# Binding the helical face of YgaV

A phenylalanine juts from a helix of the putative HTH-type transcriptional regulator YgaV, surrounded by serines and charged side chains. This patch is the target of an 84-residue minibinder. All structures and binding effects here are computed predictions, not experimental findings.

Target sequence: MNETDALAAFASISSATRLRILKLLVEAGTNGLSAGEIAAAVGATPSRTSFHLSNMSEAGLVTSSRMARQITYRLDFAVVGALMRYILEDCCKNNPTVRACCVTDGGC

Starting binder: SRVEREILNIFKNAKSFEELSELLNKKAEELLEQFKNDAEAYEDGFGFILQQIQKLYPDPKDPKLKRQKKELMRRLNAVAARHQ

This is the structural model for those sequences.
Amino acid sequence: MNETDALAAFASISSATRLRILKLLVEAGTNGLSAGEIAAAVGATPSRTSFHLSNMSEAGLVTSSRMARQITYRLDFAVVGALMRYILEDCCKNNPTVRACCVTDGGC
Amino acid sequence: SRVEREILNIFKNAKSFEELSELLNKKAEELLEQFKNDAEAYEDGFGFILQQIQKLYPDPKDPKLKRQKKELMRRLNAVAARHQ
Repeated sequence: MNETDALAAFASISSATRLRILKLLVEAGTNGLSAGEIAAAVGATPSRTSFHLSNMSEAGLVTSSRMARQITYRLDFAVVGALMRYILEDCCKNNPTVRACCVTDGGC
Repeated sequence: SRVEREILNIFKNAKSFEELSELLNKKAEELLEQFKNDAEAYEDGFGFILQQIQKLYPDPKDPKLKRQKKELMRRLNAVAARHQ
């Protein structure tokens, strides 16, 4: 993951609504959720939900596919993992204190 | 709403995907200015454009159309990123 991709991902999750969507899609796993299910869960209009999902998709955090008559949205867990690795390894240079917080209890 | 009606008229009146793309990008720029101080109204209006594109072109099979949709989405999201 390069700096441009990381900046886009950070900017995308720097939103209360999009962070809620991220958490919902983590819970949904490989099943994903429809835009309607996401809208109901975050209390947004269908149009505002589409705005946020497009933002997350352009940032690489979300993918979509057609399943029957529905568009299903899923989190790209590999991209989320890459973002976490970028913070830890590139930004923080595997600082022992930071690493201990991330990979073990009680390191912070 | 009036904004939603204007957007629907763009989809109805465009004679090609190329014309649709130009009209939608122009509309996106108009929404950016019209709602520069109202993030929710901006998100609603812009999101309606995106919702209609996904409804009408969810999975285009034609390679040219697929490429054109991808470019349209890229341009629209670049406009959206300029909203403060």

## Helix 3 and the target's T45 to F51 stretch

Should D44M be avoided? In binder helix 3, D44 hydrogen-bonds to target T45 and rests against R48. Yes, predicted binding drops sharply. No reliable pose emerges, perhaps because methionine offers neither the hydrogen bond nor a negative charge beside the arginine.

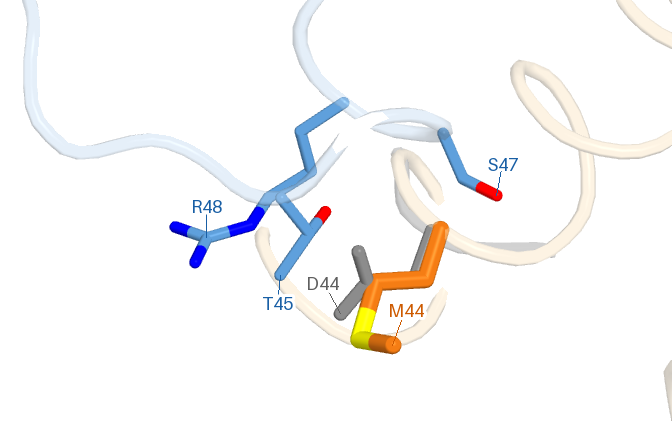
D44M overlaid on the earlier pose near target T45, S47 and R48, with the old side chain gray, the new one orange and target residues blue. Throughout, dashed lines are the polar contacts of just the one model drawn; some don't hold up in repeat predictions, and the text doesn't count them.

Would G47R be a step backward for this binder? G47, in helix 3, grazes target S47, S50 and F51. Yes, modelled binding worsens greatly. The complex cannot be placed confidently, and arginine probably needs more room than the two helices leave.

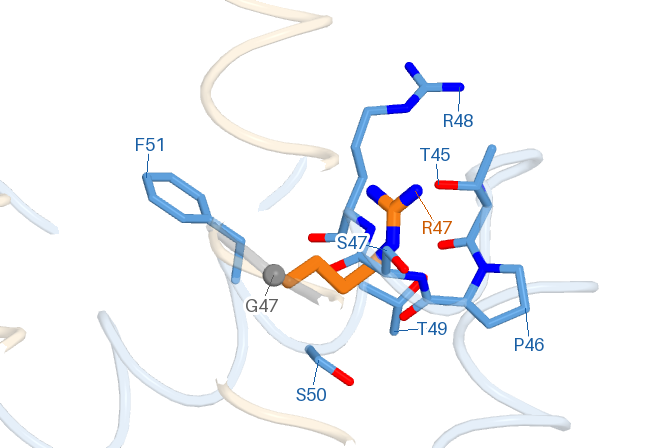
G47R overlaid on the earlier pose, with target residues T45 through F51.

Is the binder worse after D44E than the running best, where D44 meets target T45 and R48? No, it is predicted to bind better and becomes the running best. E44 keeps both contacts and adds packing against T45, while binder Q51 settles against target S47. The extra methylene may improve reach while preserving the charge.

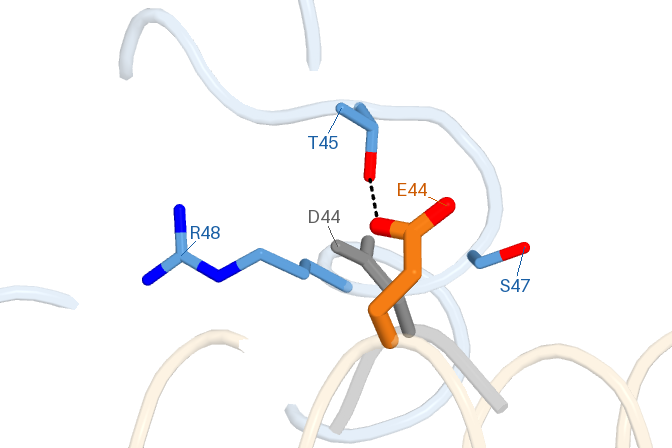
D44E beside target T45, S47 and R48.

Would Q51D strengthen the binder's grip? Q51, in helix 3, lies against target P46 and S47, hydrogen-bonding to the serine. No, the predicted grip is much weaker. There is no dependable pose, and the shorter, charged aspartate may fail to reach that serine.

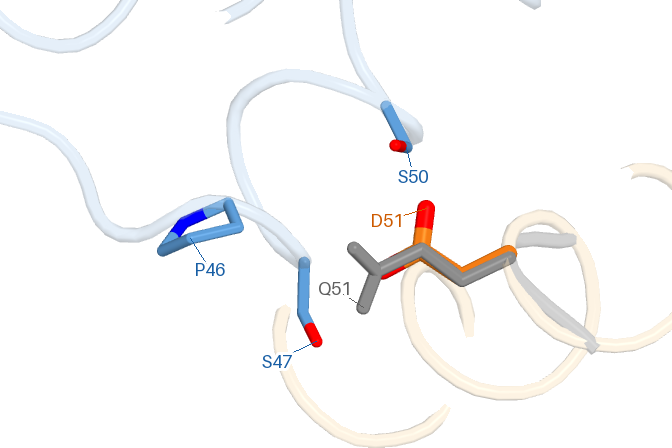
Q51D overlaid on the earlier pose near target P46, S47 and S50.

## From target R48 across to E58

Quick check on E44K+N77E: gain, loss or wash? E44 contacts target T45 and R48, while N77, in helix 4, starts out hydrogen-bonded to target S54 and touching E58. A large predicted loss. No convincing pose forms. Each mutation puts like charges together, lysine near R48 and glutamate near E58, but their effects cannot be separated here.

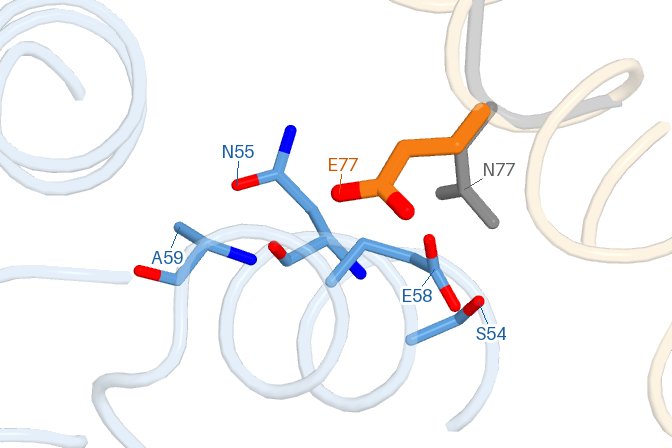
N77E overlaid on the earlier pose near target S54, N55 and E58.

Does E40W+E43W make the association less stable? Both helix 3 glutamates touch target R48; E43 also forms a salt bridge with it, lies against F51 and hydrogen-bonds to H52. Yes, computed stability falls steeply. The pose is uncertain, plausibly because two bulky rings replace acids that complement the arginine.

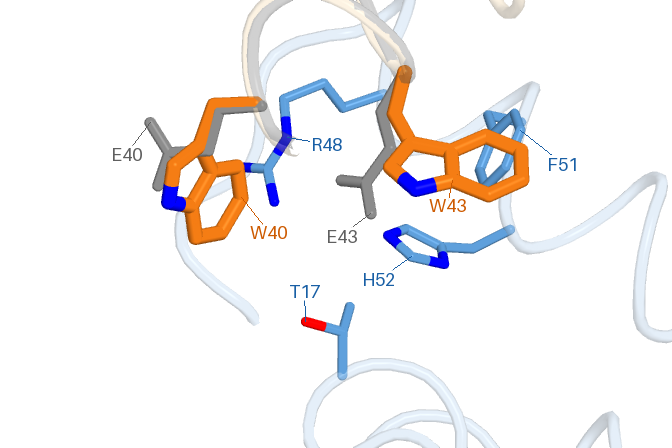
E40W+E43W overlaid on the earlier pose near target R48, F51 and H52.

Should E43F be avoided, given that E43 engages target R48, F51 and H52? Yes, expected binding drops heavily. No reliable pose results even with binder E40 intact, suggesting that a ring near target F51 cannot replace the salt bridge and hydrogen bond.

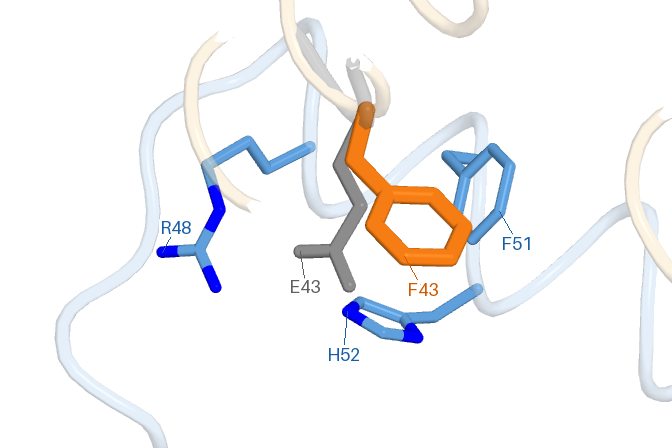
E43F overlaid on the earlier pose near target R48, F51 and H52.

Would E40K+E44Y be a step backward? Both glutamates lean on target R48, and E44 hydrogen-bonds to T45. Yes, predicted binding is far worse. K40 still touches R48, but Y44 trades its former contacts for target S47. Losing two acids near the arginine probably hurts, though neither mutation is isolated.

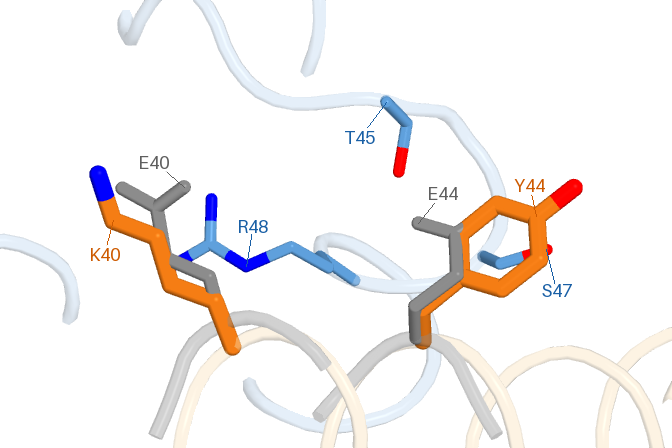
E40K+E44Y beside target T45, S47 and R48.

Is the binder worse after R74M than the running best? R74, in helix 4, only brushes target E58. Yes, it is modelled to bind far worse, with no trustworthy pose. So faint a contact does not explain the loss, although longer-range attraction to E58 might contribute.

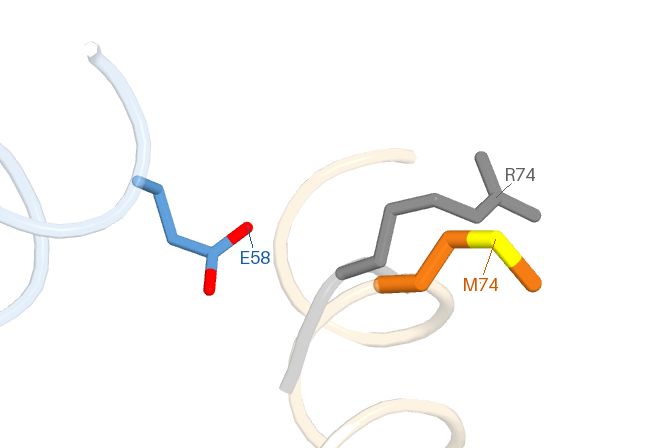
R74M overlaid on the earlier pose near target E58.

Would G47N strengthen the grip where the binder's glycine skims target S47, S50 and F51? No, the computed grip weakens greatly. As with arginine, no clear pose emerges, suggesting that even a modest, neutral side chain crowds this spot.

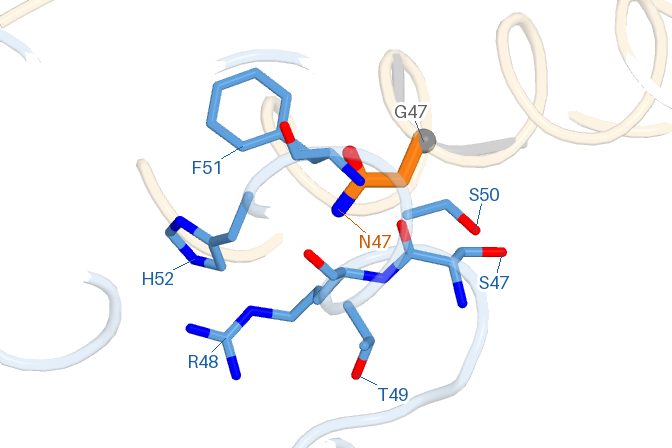
G47N overlaid on the earlier pose, with target residues S47 through H52.

Is E43Y a gain, a loss or a wash? It replaces the glutamate that meets target R48, F51 and H52. A large loss is predicted, and the pose is unreliable. Tyrosine's hydroxyl apparently cannot stand in for a carboxylate, in line with the other aromatics tried here.

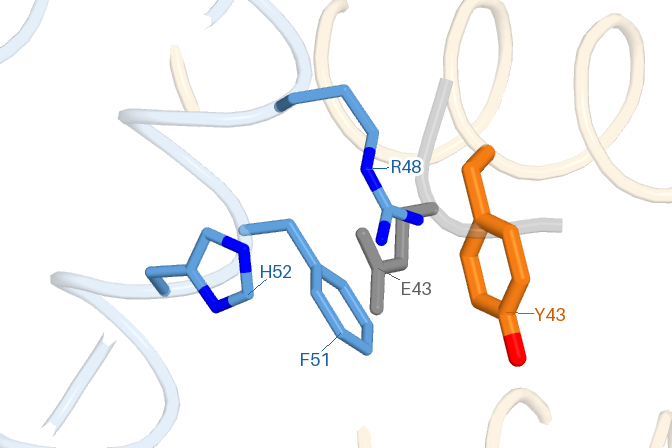
E43Y beside target R48, F51 and H52.

## The target's serines and the edges of the site

Does L50I make the association less stable? L50, in helix 3, makes only glancing contact with target S50, F51 and S54. No, the modelled association is more stable, and this design becomes the running best. I50 packs against both serines, and binder N77 gains packing on target S54. Branching nearer the backbone may fill the gap better.

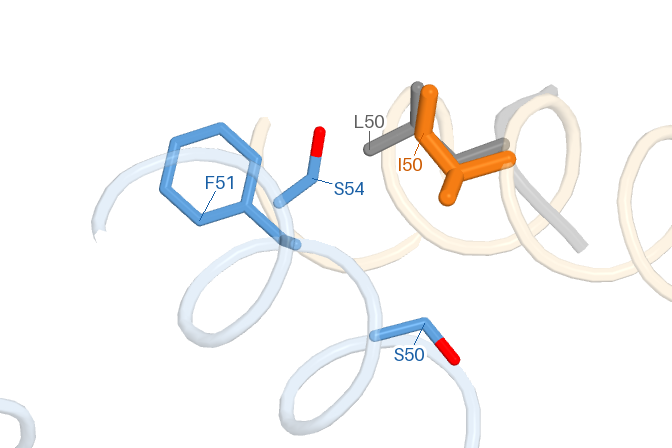
L50I beside target S50, F51 and S54.

Should E44D be avoided? E44 now hydrogen-bonds to target T45 and lies against T45, S47 and R48. Yes, predicted binding drops. D44 keeps the hydrogen bond, and it and binder E40 gain salt bridges to R48. However, binder E43 loses its own bridge, and Q51 loses contact with target P46. Glutamate's length seems to suit the whole network better.

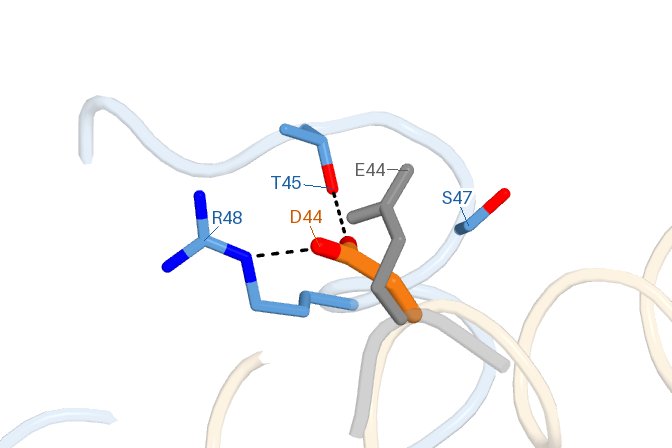
E44D beside target T45, S47 and R48.

Would E44K, replacing that same partner of target T45, S47 and R48, be a step backward? Yes, computed binding worsens severely. K44 retains only packing on R48, while binder E43 loses its packing there and Q51 its hydrogen bond to target S47. Charge repulsion and the missing bond to T45 are likely causes.

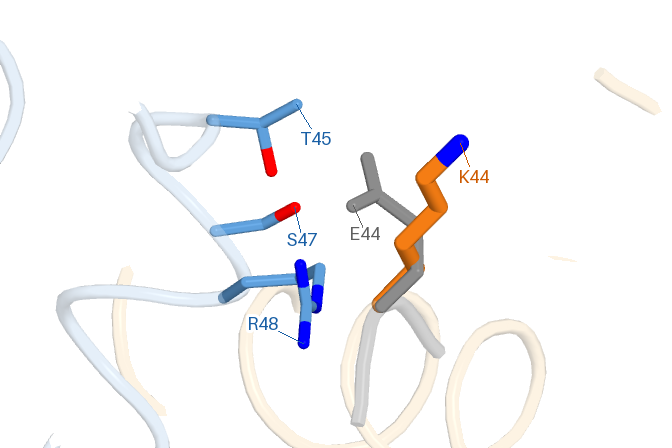
E44K beside target T45, S47 and R48.

Is the binder worse after I50F+P58D than the running best? I50 sits against target S50 and S54, and P58, in a binder loop, just reaches R66 on a target strand. No, it is predicted to bind better and becomes the running best. F50 adds contact with target F51 and D58 forms a salt bridge with R66, although binder E44 no longer packs against target S47. Aromatic packing, charge pairing or both could account for the gain.

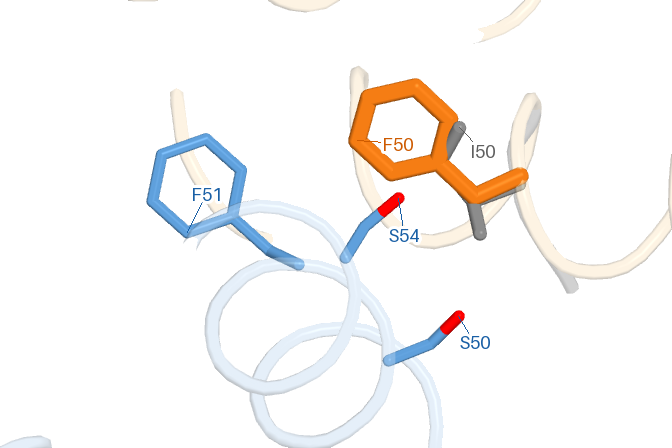
I50F beside target S50, F51 and S54.

Would M73L strengthen the grip? M73, in helix 4, lightly touches target S54 and E58. No, predicted binding stays roughly where it was, and the running best keeps methionine. Leucine makes the same faint contacts, so this swap probably changes little at the interface.

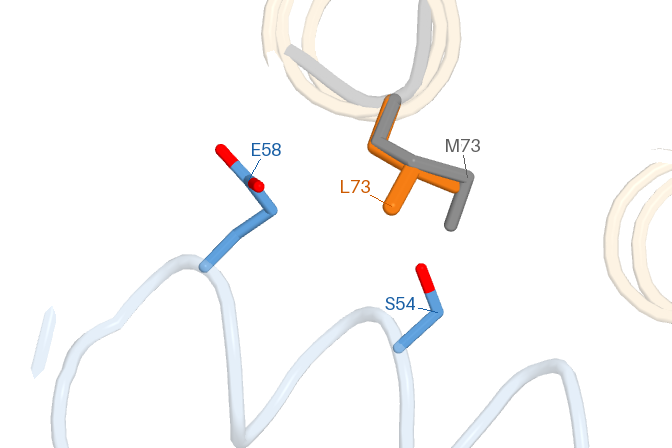
M73L beside target S54 and E58.

## The whole interface

The best design carries D44E+L50F+P58D relative to the start. It is predicted to bind far better, with a confidently modelled interface.

Final binder: SRVEREILNIFKNAKSFEELSELLNKKAEELLEQFKNDAEAYEEGFGFIFQQIQKLYDDPKDPKLKRQKKELMRRLNAVAARHQ

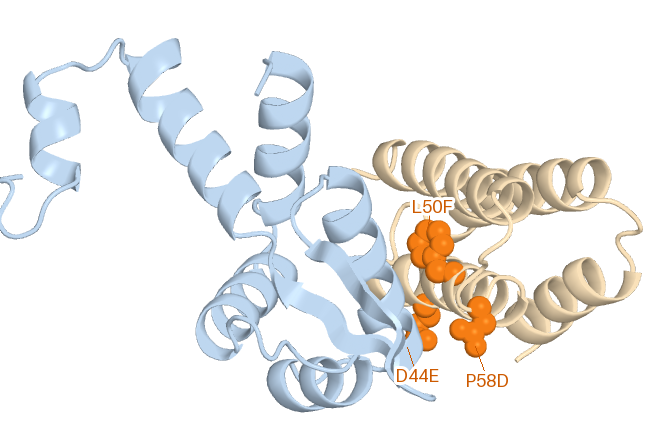
The final complex, with the target pale blue, the binder pale orange and side chains that differ from the start as orange spheres.

What does YgaV want from a binder? The predictions favor an acidic patch on helix 3 facing target R48: binder E40 alongside it, E43 linking R48 and H52, and glutamate in preference to aspartate at position 44, reaching target T45. Binder Y42, F46 and F50 supply aromatic packing around target F51, though the first two are never varied. Glycine suits position 47, and glutamine at 51 provides a hydrogen bond to target S47. At the edges, binder Q54 meets target I71, N77 meets target S54 and E58, and D58 pairs with target R66, although D58 is only assessed together with F50.

The predictions disfavor aromatics at binder position 43, non-acidic residues at 44, added bulk at 47, aspartate at 51 and trading R74 for methionine.